# Reshaping a nanobody against a Salipiger aestuarii repeat protein

The target, a repeat protein of the TIGR01451 family, or possibly one domain of it: MPTKHDIPDYRHGETLQLSVTLSNDGGPVTSGTVVFRAGQRGQAALVELPLTHAGSGLWTLDANASALAPLTSGAVFGYEIWETASARVFLTGELRVNRSLSVPT

The starting nanobody, numbered sequentially along its chain: QVQLVESGGGLVQAGGSLRLSCAASGSSGLFIPMGWYRQAPGKQRDFLAVITDTGTANYADSVKGRFTISRDNAKNTAYLQMNSLKVEDTAVYYCAAKIAFTEDPDYWGQGTQVTVSS

The two are predicted to dock like this:
């Protein structure tokens, strides 16, 4: 079963950085395509971004603001971290997108 | 309340082809991912294929090169094209799917029988 983890305060216009450790019955997940997906409930993903394997089952996302632009401020989206080959969902949760108080460059 | 309905099963001779369809009855959201499984009598249910909303597909080794999964997002429907069928492909074939970005349990169809005769 996927682990539930909510992201309560992503500020629109900022970088989103995530790190997760992924494992299965055979130990750490060290290969394959792992993606972060976000969108509205019951709808196609608005964003789909690859994670990078950093060793020993550690996977990282470093998404810039342009990649996350479709996630408009003031909304809550669903997100999933997913291995595409098996369609296995490792993480699921809500992502709350808040307005930035300053304009980044 | 949402159920998946498989169709396209039946009797076919070895070497033949069938195309299975999986459509939602009373759908309330897009299914991502969608997949096909099968279960022969007395055996565990086996994974066959899975497809995402972008068309990325993956297959069990036992069916690579013979089976093709596809989907029509507008119809929220998945298909399994089965070619070069063998007697060992005889099973009940199930569709399974998840409604995107929900905590709902996976949805399963009731299954469709495929029988391959020699």

Every structure and binding outcome here comes from a model's predictions, and none has been measured in the lab.

## 1. L30M

The first swap replaces Leu30, in the nanobody's CDR1 loop, with methionine, which is similarly hydrophobic but unbranched. The model cannot place the starting design on the target with confidence, so the leucine has no dependable contacts.

Predicted affinity is about the same, and the starting design stays. The variant's position is just as uncertain, so any apparent contacts mean little.

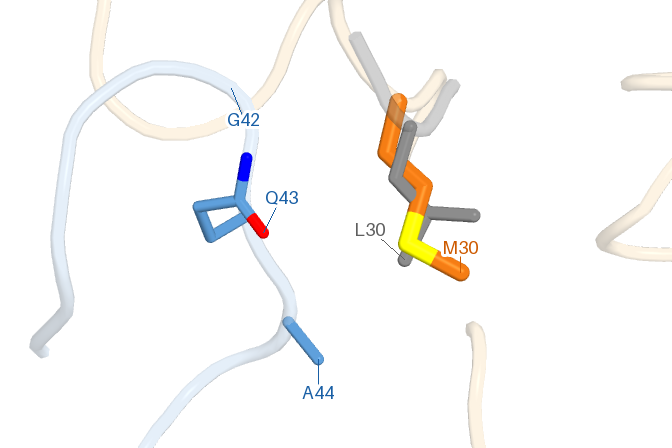
L30M near the target's Gly42, Gln43 and Ala44, with the old side chain in gray, the new one in orange and target residues in blue. Here and below, any dashes link polar atoms that lie close in one sampled model; the discussion ignores those that don't recur across predictions.

## 2. L30N

The same binder leucine, still without a known partner, becomes asparagine, which is close in size but polar.

This variant is less likely to bind, by the model, and is dropped. Losing hydrophobic surface may be the cost, but with neither design reliably docked, no contact can confirm that.

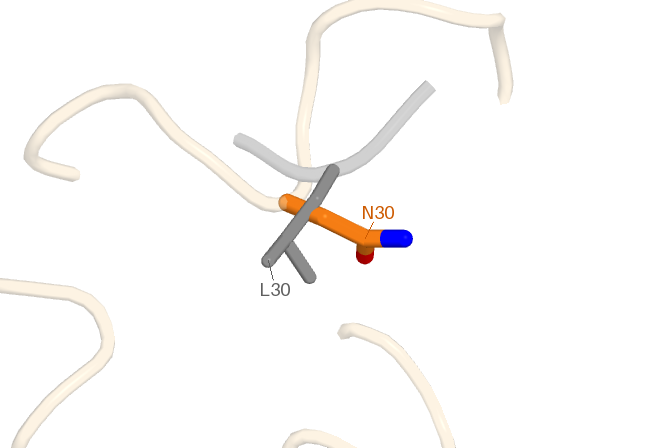
L30N with the old binder overlaid on the new pose, and no target residue near enough to draw.

## 3. G29L

Next door in CDR1, Gly29 becomes leucine. The glycine has no established contacts either.

Predicted affinity is lower, so glycine stays. The docking remains uncertain and offers no explanation, though the loop may need the backbone freedom that glycine allows.

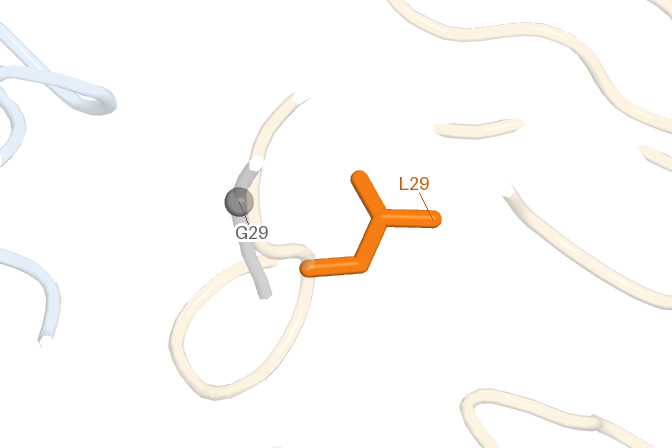
G29L with the old binder superposed on the new pose, where no target residue lies within drawing range.

## 4. P33R

Pro33, at the end of the binder's CDR1, becomes a long, positively charged arginine. What the proline touches is unknown, since the starting pose is unreliable.

The model finds this variant far more likely to bind, and it becomes the best design so far. It also settles into a well-defined position. Arg33 forms a salt bridge with the target's Glu80 and rests against Trp82, both on one strand.

Arginine probably suits this spot because it can pair with an acid while lying along an aromatic ring. That seems to outweigh having the target's Arg37, a like charge, close by.

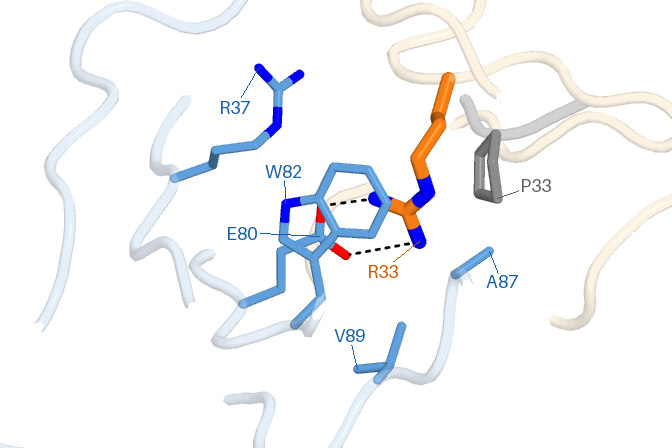
P33R among the target's Arg37, Glu80, Trp82, Ala87 and Val89.

## 5. K98R

In the binder's CDR3, Lys98 only grazes the target's Glu80. Swapping it for arginine keeps the charge but changes the reach and shape of the tip.

Predicted affinity is higher, and Arg98 is carried forward with Arg33. The new arginine makes its own salt bridge to Glu80, likely because its broad guanidinium group reaches the acid more readily than lysine's amine. Elsewhere, the binder's Val50 now meets the target's Ala87, while its Asp53 comes near a like charge, the target's Glu48.

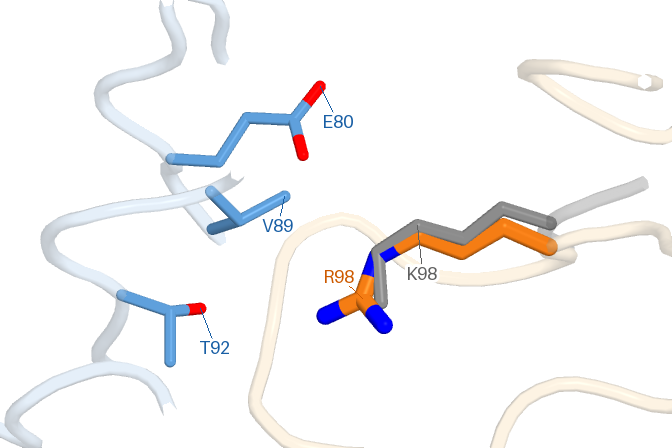
K98R beside the target's Glu80, Val89 and Thr92.

## 6. L30F

In the best design so far, the binder's Leu30 lies against Gln43 and Ala44 in a target loop, and shares a backbone hydrogen bond with Gly42. This swap puts in phenylalanine.

The result is lower predicted affinity, and leucine stays. Phe30 still touches Gln43 and Ala44, but the backbone bond is gone, as is a hydrogen bond from the binder's Tyr107 to the target's Arg41. The rigid ring may be too bulky to let the two backbones meet.

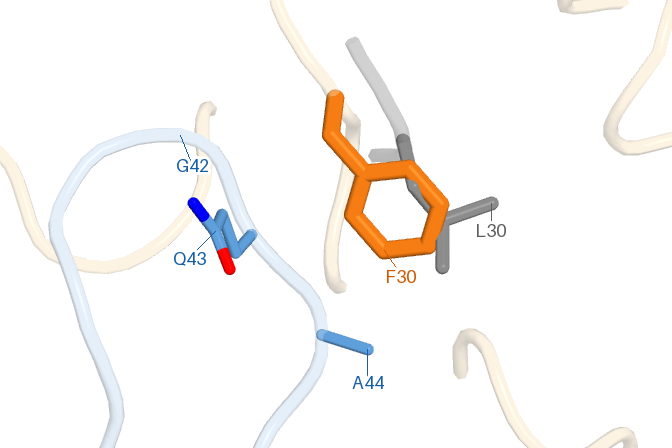
L30F against the target's Gly42, Gln43 and Ala44.

## 7. T54K

Thr54, in the binder's CDR2, makes only glancing contact with the target's Glu48. It becomes lysine, which carries the opposite charge to that acid.

The model sees essentially no change in affinity, so threonine stays. Lys54 hydrogen-bonds to the backbone of the target's Ala45 and forms no salt bridge with Glu48. CDR3 also shifts: Ala100 takes over from Ile99 in bonding to the backbone of the target's Gly42, and Arg98 gains contact with the target's Val89. The gains and losses appear to cancel.

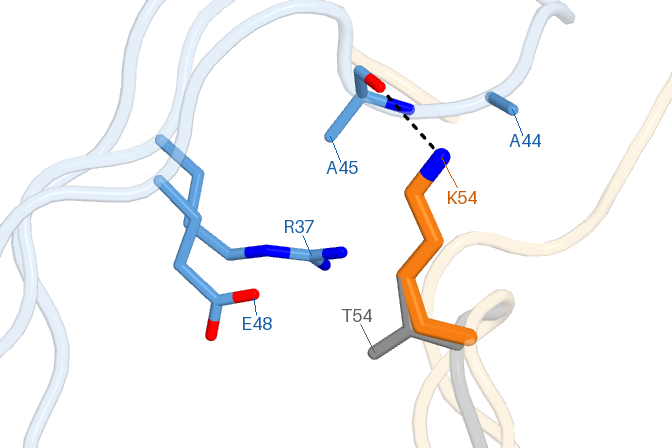
T54K with the target's Arg37, Ala44, Ala45 and Glu48.

## 8. V50F

The binder's Val50, in CDR2, nestles against the target's Trp82 and Ala87. Phenylalanine puts a much larger hydrophobic group there.

Predicted affinity is far lower, and the swap is discarded. Phe50 keeps Ala87 but loses Trp82. Its CDR2 neighbors lose contacts too, Thr52 with the target's Arg37 and Asp53 with the target's Ala44. Most likely the space fits a small side chain, and the ring pries this part of the binder away.

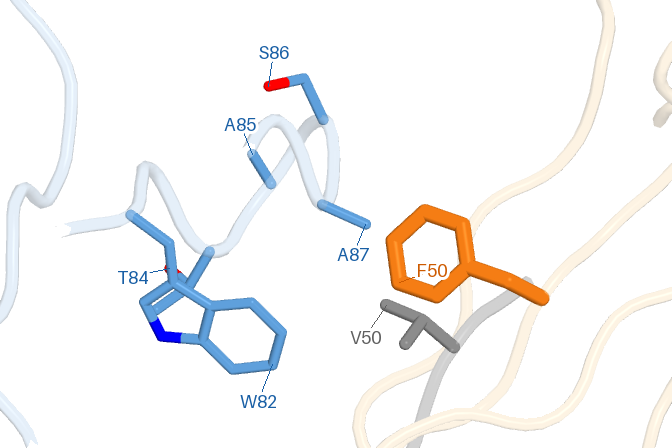
V50F near the target's Trp82, Thr84, Ala85, Ser86 and Ala87.

## 9. I99Y

Ile99, in the binder's CDR3, sits against the target's Arg41 and Gly42 and makes a backbone hydrogen bond to Gly42. It becomes tyrosine.

By the model, this variant is less likely to bind, so isoleucine stays. Tyr99 keeps all those contacts, although the binder's Tyr107 loses its hydrogen bond to Arg41. A compact hydrophobic side chain may fit this loop more comfortably, but the contacts give little explanation.

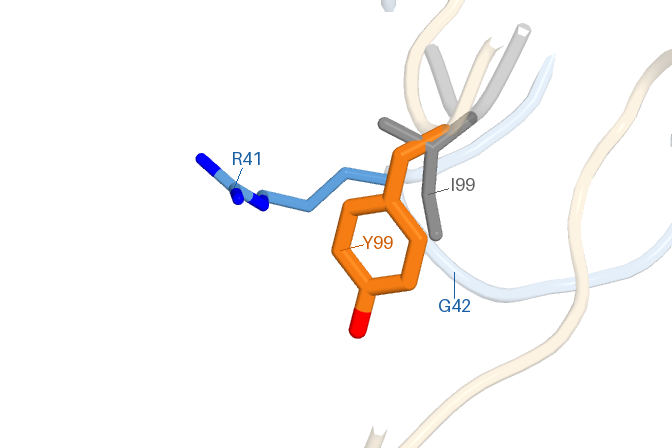
I99Y alongside the target's Arg41 and Gly42.

## 10. A100S

The next CDR3 residue, Ala100, leans on the target's Arg41. Serine adds just a hydroxyl group.

Predicted affinity is higher, making this the best design so far. Ser100 itself hardly touches Arg41. The binder's Thr102 gains contact with the target's Gly78, its Asp53 moves away from the target's Glu48, and its Tyr107 loses the bond to Arg41. No new bond from the serine accounts for the gain, which may reflect a subtle change in how CDR3 sits.

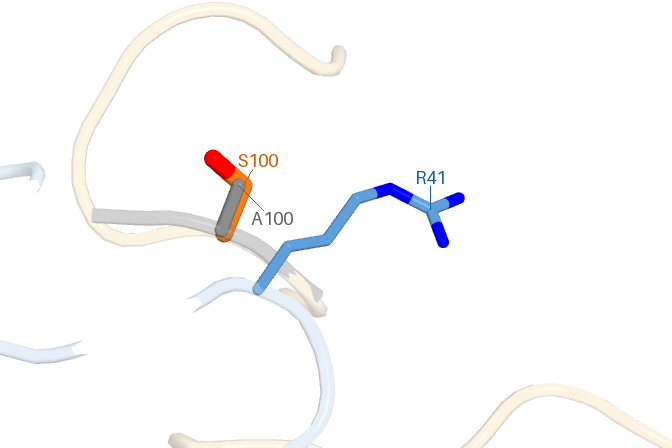
A100S next to the target's Arg41.

## 11. T102F

The binder's Thr102 now rests on Gly78, in a target strand. This CDR3 residue is swapped for phenylalanine.

The variant has lower predicted affinity and is set aside. Its ring spreads over the target's Gln40, Arg41, Phe77, Gly78 and Glu94. Meanwhile, the binder's Ile99 loses its contact with Arg41 and its backbone bond to Gly42, and its Leu30 leaves Gln43. The ring seems to win its extra surface by disturbing the binder's hold on that target loop.

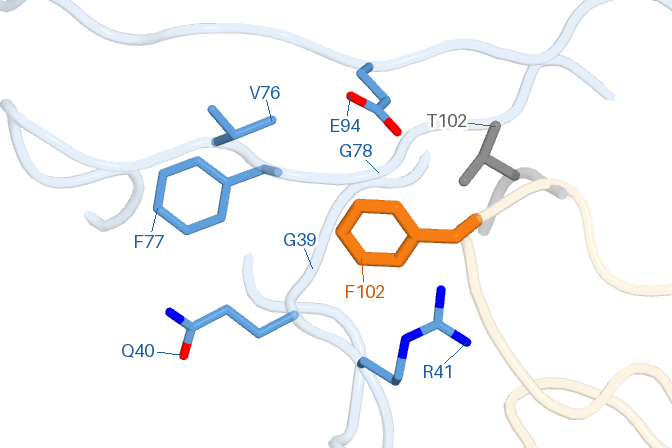
T102F amid the target's Gln40, Arg41, Phe77, Gly78 and Glu94.

## 12. I99R

Arginine replaces the binder's Ile99, which lies along the target's Arg41 and Gly42 and bonds to the Gly42 backbone.

The model rates this variant far less likely to bind, and isoleucine is kept. Arg99 preserves those contacts but brings a positive charge close to Arg41, and the binder's Thr102 slips off the target's Gly78. Repulsion is a plausible cause. Unlike the binder's Arg33, this arginine has no salt bridge to compensate for a like-charged neighbor.

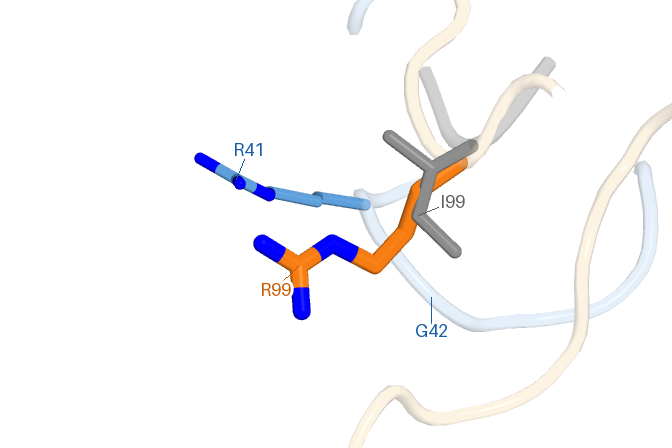
I99R beside the target's Arg41 and Gly42.

## 13. N58Y

At the edge of the binder's CDR2, Asn58 touches Thr84 in a target loop. It becomes tyrosine.

Predicted affinity is higher, and Tyr58 joins the best design so far. It keeps Thr84 and also reaches the target's Trp82, though the binder's Thr102 loses touch with Gly78. There appears to be room for a ring here, letting it cover more of the tryptophan without displacing the rest of CDR2.

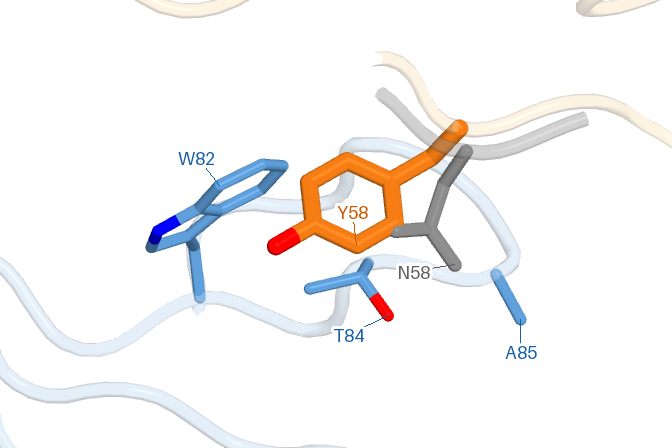
N58Y with the target's Trp82, Thr84 and Ala85.

## 14. T52V

Thr52, also in the binder's CDR2, sits against the target's Arg37 and Trp82. Valine has nearly the same shape, with a methyl in place of the hydroxyl.

Predicted affinity holds about level, so threonine stays. Val52 touches the same residues, and the binder's Ser28 picks up a hydrogen bond to the target's Arg41. Shape probably matters more than the hydroxyl at position 52.

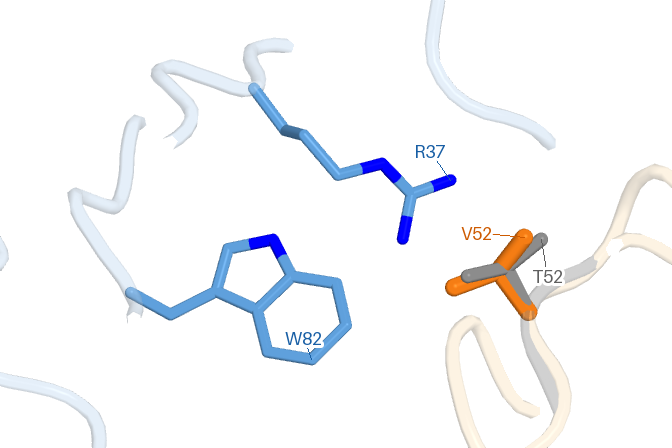
T52V against the target's Arg37 and Trp82.

## 15. F101L

The binder's Phe101, in CDR3, covers a broad patch of the target: Arg37 through Gln40, Ala45, and Gly78 through Glu80. Leucine keeps the position hydrophobic but removes the ring.

Predicted affinity is much lower, and phenylalanine remains. Leu101 reaches only the stretch from Gly78 to Glu80. The binder's Ile32 also loses its backbone hydrogen bond to Arg37, while Leu30 and Ile99 lose contact with the target's Gln43 and Arg41, respectively.

The target's Gly39 and Gly78 have no side chains, which likely leaves a shallow hollow that a flat ring can span and leucine cannot fill.

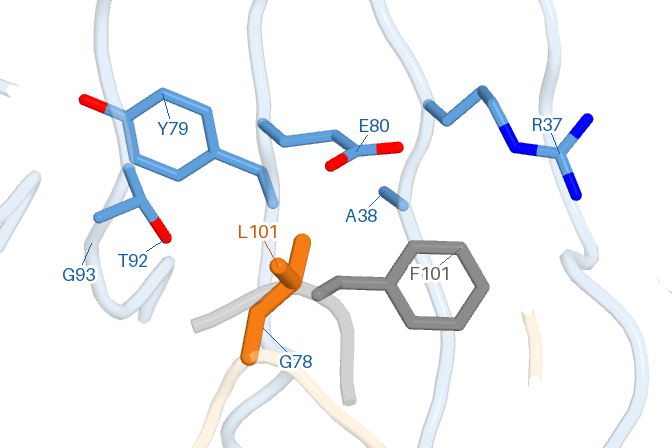
F101L near the target's Arg37, Ala38, Gly78, Tyr79 and Glu80.

## 16. L30I

The binder's Leu30, still touching the target's Gln43 and Ala44 and bonded to the Gly42 backbone, becomes its isomer isoleucine.

The variant is about as likely to bind, by the model, and leucine stays. Ile30 keeps the same contacts, including the backbone bond. Together with the methionine, asparagine and phenylalanine results, this suggests a preference for a medium-sized hydrophobic side chain, although the first two were tried without a reliable pose.

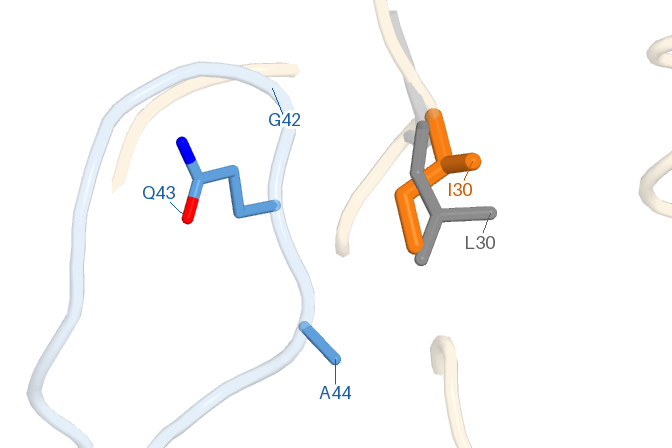
I30 replacing leucine (L30I) beside the target's Gly42, Gln43 and Ala44.

## 17. S100D

The binder's Ser100 only brushes the target's Arg41. Aspartate places a negative charge beside it.

Predicted affinity is lower, so serine is retained. Asp100 does form a salt bridge with Arg41, but the neighboring Ile99 loses its contacts with both Arg41 and Gly42, including the backbone bond. The new charge pair appears to pull the loops out of register, costing more than it adds.

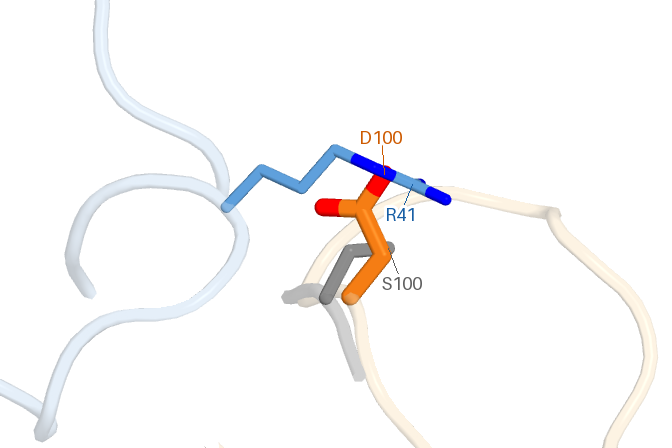
S100D next to the target's Arg41.

## 18. I99R

This swap is tried again, now in a binder carrying Tyr58. Beforehand, Ile99 still rests on the target's Arg41 and Gly42 and bonds to the Gly42 backbone.

Once more predicted affinity is far lower, and isoleucine stays. Arg99 again sits close to the positive Arg41. This time it also loses Gly42 altogether, and the binder's Phe101 leaves the target's Gln40. The like-charge pairing is common to both attempts, which strengthens the case for repulsion.

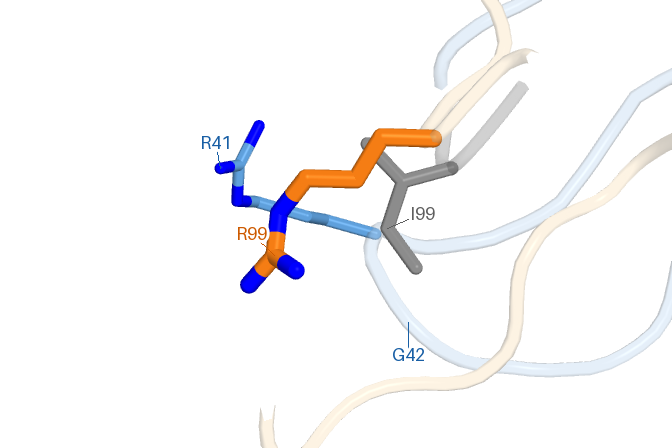
I99R in the Tyr58 binder, with the target's Arg41 and Gly42.

## The final design

The best design overall is variant 13, carrying P33R, K98R, A100S and N58Y: QVQLVESGGGLVQAGGSLRLSCAASGSSGLFIRMGWYRQAPGKQRDFLAVITDTGTAYYADSVKGRFTISRDNAKNTAYLQMNSLKVEDTAVYYCAARISFTEDPDYWGQGTQVTVSS

It is far more likely to bind than the starting design, by the model, and its predicted interface is confident.

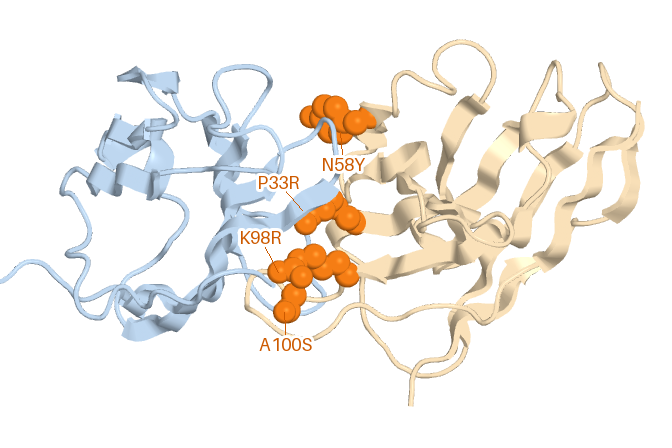
The whole final complex, with the target in pale blue, the binder in pale orange and the side chains that differ from the start as orange spheres.

## What this target wants from a binder

The predictions favor arginines at binder positions 33 and 98, both pairing with the target's Glu80, and a phenylalanine at 101 spanning the strands around Gly39 and Gly78. Around the target's Trp82, they favor a small hydrophobic residue at binder position 50, threonine or valine at 52, and tyrosine at 58.

Along the target loop from Arg41 to Ala44, the model prefers leucine or isoleucine at binder position 30, isoleucine at 99 and serine at 100, with the backbone bonds to Gly42 intact. Several positions that were never varied also contribute in the final model. The binder's Asp53 and Asp104 form salt bridges with the target's Arg37 and Arg41, respectively, and its framework Phe47 covers the target's Ala85 through Ala87.

The predictions argue against aromatic rings at binder positions 30, 50, 99 and 102, against trading the ring at 101 for leucine, and strongly against arginine at 99. They also disfavor aspartate at 100, where a new salt bridge comes at the expense of the neighboring backbone bond.